The starting design is a nanobody that sits against a largely helical, acidic face of its target, a colicin D immunity protein domain-containing protein from Actinomycetota. All three CDRs and part of the framework take part. Structures and outcomes alike are computed, and none has been checked by experiment. Numbering runs sequentially along each chain and follows no antibody scheme.

Target sequence: MGKQWWSSWVLAVTPYGVLLRLLIDGRISGEEFEVVFLPLYKKDSTQWSPEIFDVLDGLFADVDDFCSDPDLLIKVGGIDELELRRRATLAFERLSALAG

Starting nanobody: EVQLVESGGGLVQAGESLRLSCAASGSVTDIYEAGWYRQPPGKQREGVAAITSSGTAHYAESVKGRFAISKANAKNTVYLQMNSLRPEDTAVYYCKVRDGVDWYWGQGTQVTVSS

Structure prediction before any mutation:
Amino acid sequence: MGKQWWSSWVLAVTPYGVLLRLLIDGRISGEEFEVVFLPLYKKDSTQWSPEIFDVLDGLFADVDDFCSDPDLLIKVGGIDELELRRRATLAFERLSALAG
Amino acid sequence: EVQLVESGGGLVQAGESLRLSCAASGSVTDIYEAGWYRQPPGKQREGVAAITSSGTAHYAESVKGRFAISKANAKNTVYLQMNSLRPEDTAVYYCKVRDGVDWYWGQGTQVTVSS
């Protein structure tokens, strides 16, 4: 509780933690998440630790594979919003543990 | 107001190639995602190919190795190169483009492949 409490506070201050929480809680769509996340990540000059970088770069790849149109998804593949949210949950948990 | 105009359709013989273009006009900021769909005669519309904001492409199994989707962000244009065309590729082809959170459809272009 105490250590995880501190991790949650640190993650809540960072813009990635805020965005992930909004997506996980269903308060924004996958499309809304993508529109904000991609420019944020591309403009980010922070020198993250290798472990945090790996989480963020993996999340970038997941967002890039997101297909918001169900008709395309069925025929051509990619990941849907439910899968994106599952991956966002994993990324949030990893960032919380690492930032703690 | 984004408008999409497809071009490049027509009548060709089996084995030939066509290149479809889908040009976006109006207040386009970024193409985050785009796709090509087709509607064969008497059938439901189906997805053919998709391209992500970074340019990663996905294809329906029936067109893999024959079709190639691409985009030119500087021209706000999406392309579909269709090689080794078959009679079963005959359809009206539509592009669909996502600019931010909003999707837009093209008007469709007819592709007819004779045997």

In CDR1, Y32 rests on the target's E34 and V35, while E33 hydrogen-bonds to target S68 but lies near the like charge of E34. CDR2 gathers T52, S54 and T56 around target D64, with H58 reaching D65. In CDR3, K96 and R98 form salt bridges with the target's D69 and E34, respectively. Framework Y37 and E46 meet target D69, L72 and K75. Each round modifies the best design so far, called the template.

The first round, Y32P, ranks worse than the starting design. Proline removes the CDR1 ring that covers target E34 and V35 and restricts the backbone. Either could matter, but the variant has no reliably modelled placement to inspect.

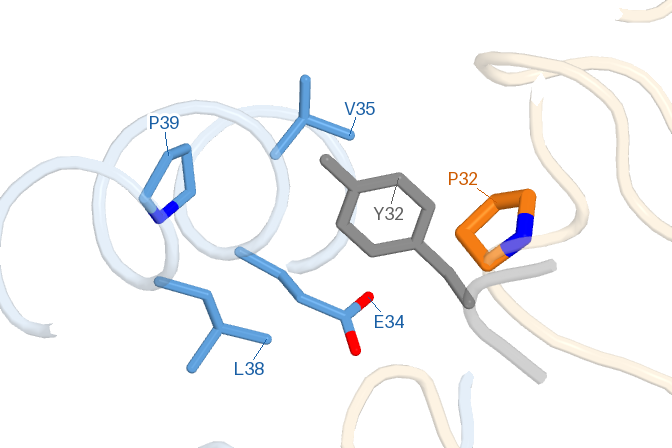
Y32P beside target E34, V35, L38 and P39, with the old side chain gray, the new one orange and target residues blue. Only one of the repeated predictions is pictured each time, with dashes for its possible hydrogen bonds; the text follows the consensus of the predictions, so the two can differ.

R98W, in CDR3, is predicted to destabilize the complex. Arginine lies against target E31 and pairs with E34, a charge pairing tryptophan cannot supply. That loss is a plausible cause, though how this variant docks is uncertain.

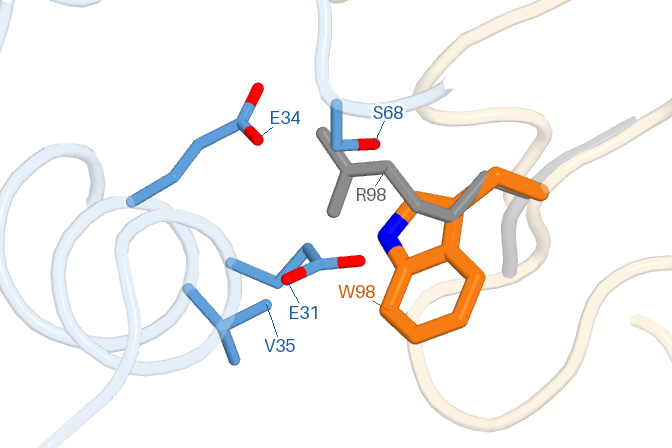
R98W with target E31, E34, V35 and S68.

The CDR2 replacement S53F scores far above the template. Serine only grazes target E34, L38 and D64, whereas phenylalanine settles on L38 and hydrogen-bonds to D64 through its backbone. Binder E33 also gains contact with target C67. The ring probably covers nonpolar surface that serine leaves open, and F53 is carried forward.

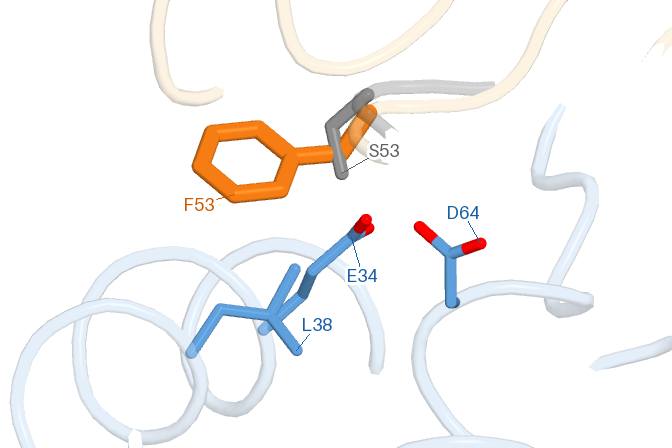
S53F with target E34, L38 and D64.

W103F ranks worse than this new template. The CDR3 tryptophan hydrogen-bonds to target S68 and leans on D69, while phenylalanine merely touches S68. Its smaller ring has no hydrogen-bond donor, which may account for the decline.

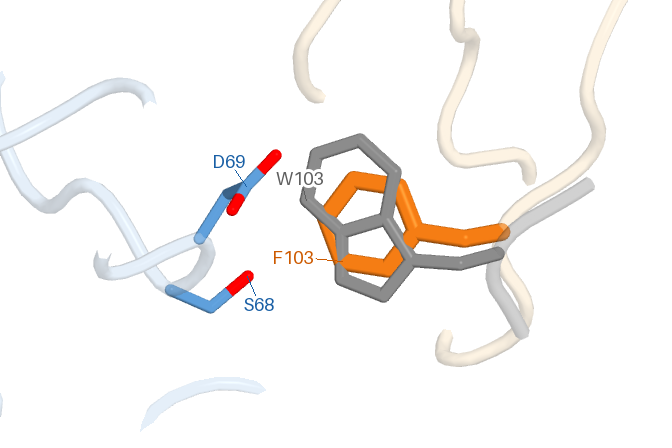
W103F with target S68 and D69.

Also in CDR3, V101K is predicted to be damaging. Valine fits against the target's E31, E32 and V35. Lysine forms a salt bridge with E32 but gives up the other contacts, suggesting that an added charge pair does not repay the lost packing here.

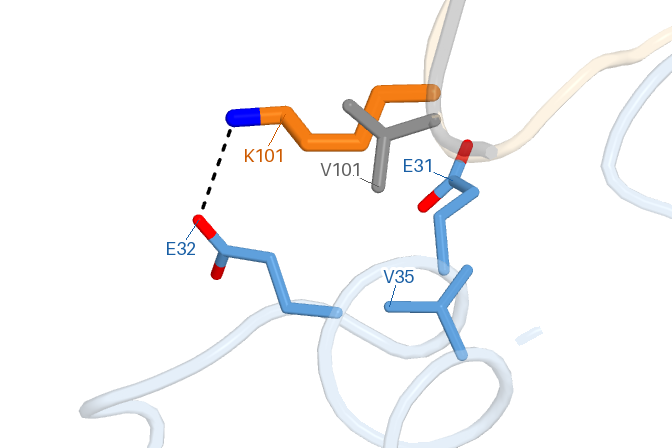
V101K with target E31, E32 and V35.

Back in CDR1, Y32H scores below the template. Tyrosine now spans target E34, V35 and L38. Histidine falls short of L38, and binder V101 loses its hold on target V35. A smaller, more polar ring seems a poorer cover for this hydrophobic patch.

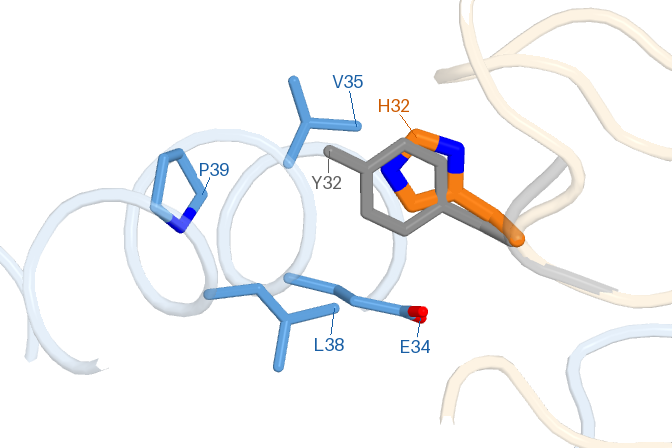
Y32H with target E34, V35, L38 and P39.

With V101Y, the design ranks worse. Tyrosine keeps valine's contacts with target E32 and V35 but, like lysine, loses E31. The compact valine may simply fit this CDR3 site better than either longer side chain.

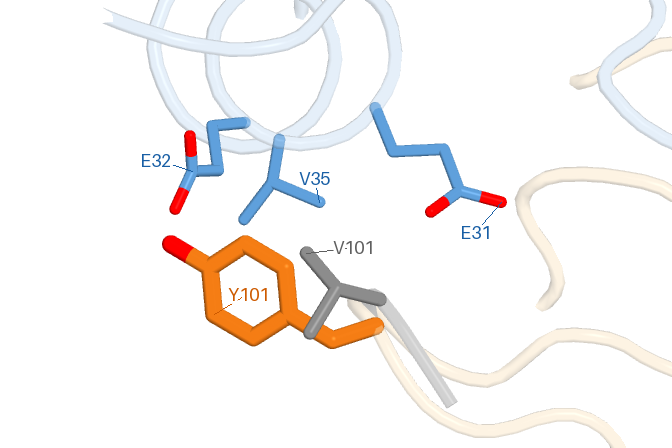
V101Y with target E31, E32 and V35.

The paired CDR1 replacement Y32F/E33K is predicted to stabilize the complex greatly. F32 retains target E34, V35 and L38 and adds P39. At binder position 33, glutamate's bonds to target S68 give way to a lysine salt bridge with E34 and hydrogen bonds to the backbone of V63, D64 and F66. Nearby, F53 extends to target P39 and F60, and S54 also meets F60. Binder V101 loses target E31, and W103 loses S68 and D69. Turning repulsion into attraction is an appealing explanation, but neither replacement is tested alone, so the credit belongs to the pair. Both enter the template.

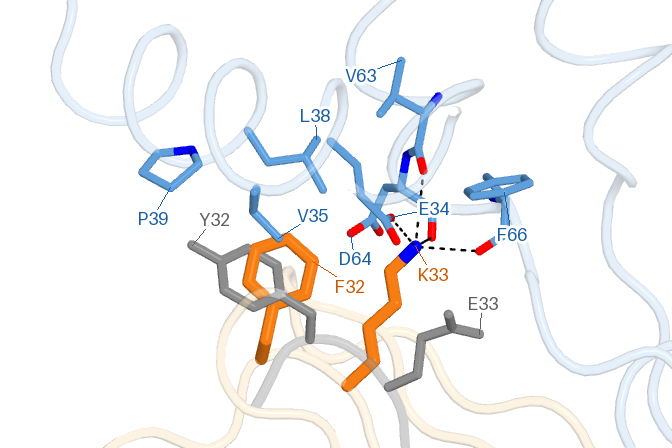
Y32F/E33K with target E34, V35, L38, P39, V63, D64 and F66.

Y59K is predicted to be tolerated, ranking about level with the template. Either side chain at this CDR2 position only skims target K75 and V76, which probably explains the indifference. Y59 stays.

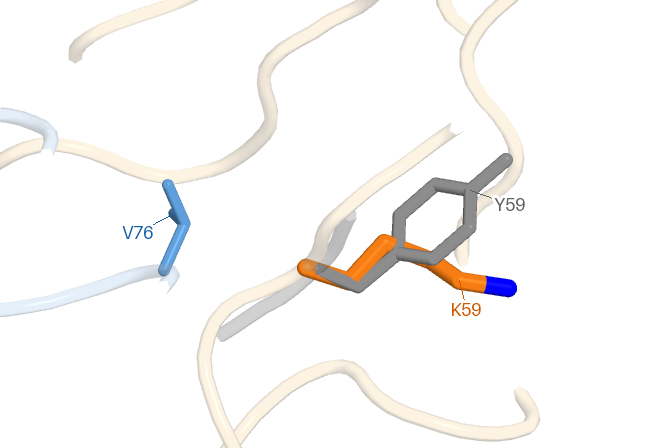
Y59K with target V76.

The next round, F53N, scores below the template. Phenylalanine lies across target L38, P39, K42 and F60. Asparagine keeps L38 and the backbone bond to D64, and hydrogen-bonds to K42, but leaves P39 and F60. Binder F32 loses P39 too, although V101 regains target E31. A polar bond appears to be a poor substitute for broad aromatic cover.

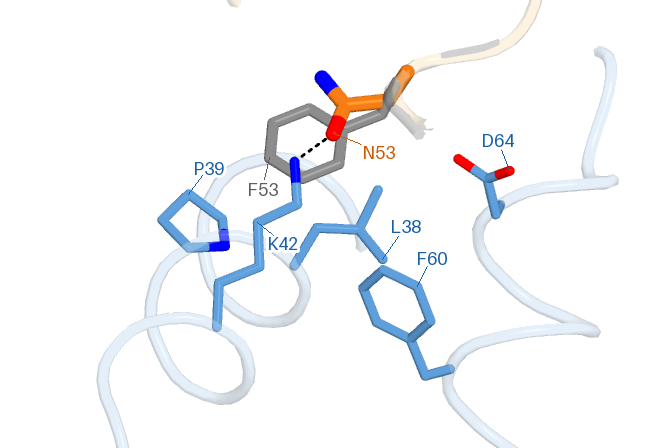
F53N with target L38, P39, K42, F60 and D64.

F53W/Y59H leaves the ranking essentially unchanged. Tryptophan reproduces phenylalanine's contacts, and H59 remains as peripheral as tyrosine. Elsewhere, binder V101 and W103 gain packing, while E46 loses some and K33 and R98 shed bonds to the backbone of target V63 and E31. Position 53 seems to accept either large aromatic, though tryptophan is seen only in this pair. The template keeps F53 and Y59.

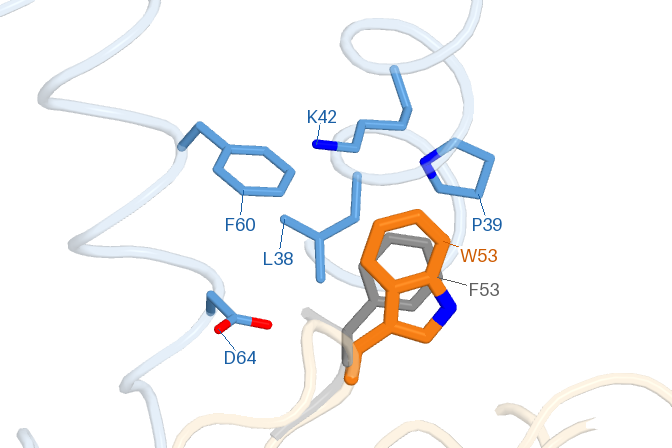
F53W with target L38, P39, K42, F60 and D64.

One step along CDR2, S54H is predicted to destabilize the complex. Histidine preserves the contact with target F60 and the backbone bond to D64, but serine's side-chain bond to D64 disappears. Added packing by binder V101 and W103 apparently cannot make up for that well-placed hydroxyl.

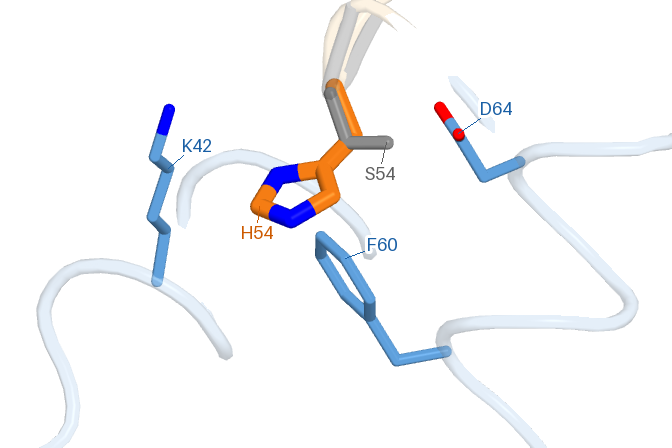
S54H with target K42, F60 and D64.

F32L/G35T, both in CDR1, ranks far worse. Where phenylalanine covers target E34, V35, L38 and P39, leucine reaches only V35. Threonine presses on target L72, which glycine hardly approaches, while binder Y37 loses L72 and R98 loses its packing against target E34. The missing ring, crowding by threonine, or both could be responsible.

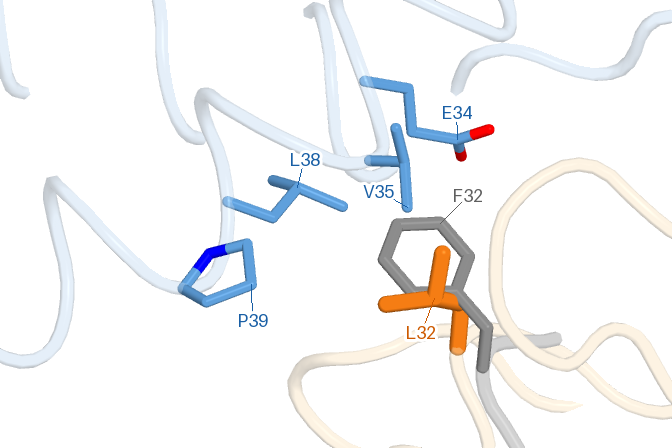
F32L with target E34, V35, L38 and P39.

In CDR3, G100D is predicted to be damaging. Glycine scarcely meets target V35, whereas aspartate lies against it. Binder K96 and W103 gain contacts around target D69, but K33 loses its bond to target V63, and R98 loses contacts with E31 and E34. A carboxylate may be ill suited to a nonpolar spot flanked by acids.

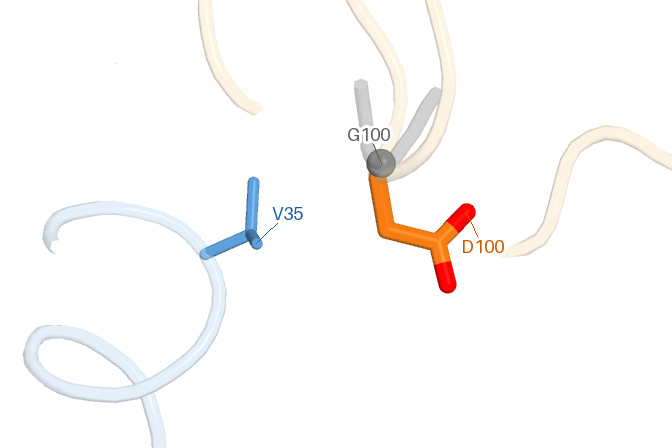
G100D with target V35.

H58K is predicted to be advantageous. The CDR2 histidine hydrogen-bonds to target D65 and rests on V76. Lysine keeps V76, forms a salt bridge with D65 and bonds to its backbone, while framework A60 gains contact with target K75. A flexible, positively charged side chain likely suits this acid better, and K58 joins the template.

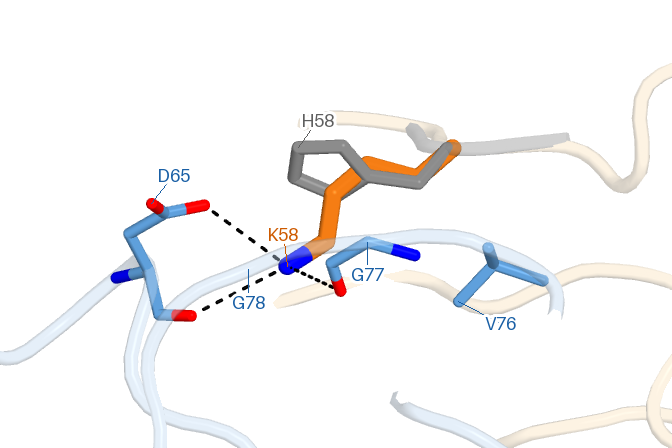
H58K with target D65, V76, G77 and G78.

S54T scores about the same as the template. Threonine keeps serine's contact with target F60 and its backbone and side-chain bonds to D64. It adds packing on D64, while binder A60 loses target K75. Set beside S54H, this suggests that the hydroxyl matters and an extra methyl does little. S54 is retained.

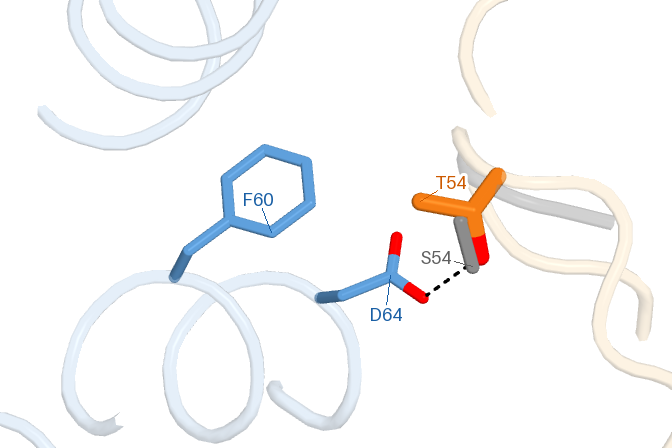
S54T with target F60 and D64.

The best design overall carries Y32F/E33K/S53F/H58K. It ranks far better than the start, and its interface is predicted with confidence.

Final nanobody: EVQLVESGGGLVQAGESLRLSCAASGSVTDIFKAGWYRQPPGKQREGVAAITFSGTAKYAESVKGRFAISKANAKNTVYLQMNSLRPEDTAVYYCKVRDGVDWYWGQGTQVTVSS

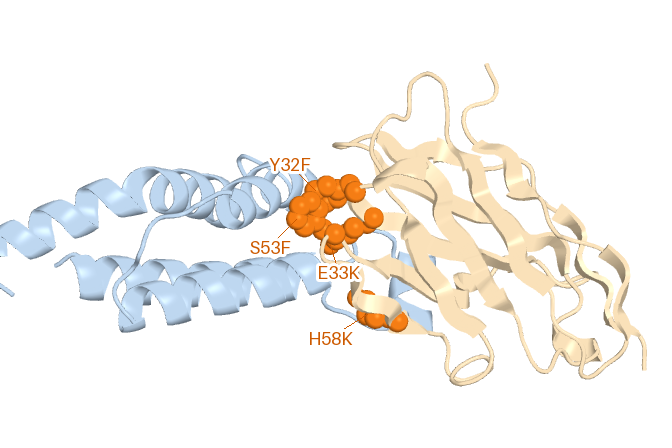
The whole final complex, with the target pale blue, the binder pale orange and side chains that differ from the start as orange spheres.

The predictions favor a binder that covers the target's hydrophobic patch at V35, L38, P39 and F60 with aromatic rings and meets the surrounding acids with well-placed positive charges. On the binder, that means phenylalanine at 32 and phenylalanine, or probably tryptophan, at 53. K33 and R98 face target E34, and K58 faces D65, with the caveat that F32 and K33 arrive together. Binder position 54 does best with a small hydroxyl side chain for target D64, while 59 appears permissive.

The predictions disfavor smaller or more polar substitutes for the rings at binder positions 32 and 53, tryptophan in place of R98, an acid at 100, and the F32L/G35T combination. On the earlier template, they also prefer valine at 101 and tryptophan at 103 to the alternatives tried. Even on this acidic surface, a new salt bridge is not expected to help everywhere: at binder position 101 it comes at the cost of packing and ranks worse.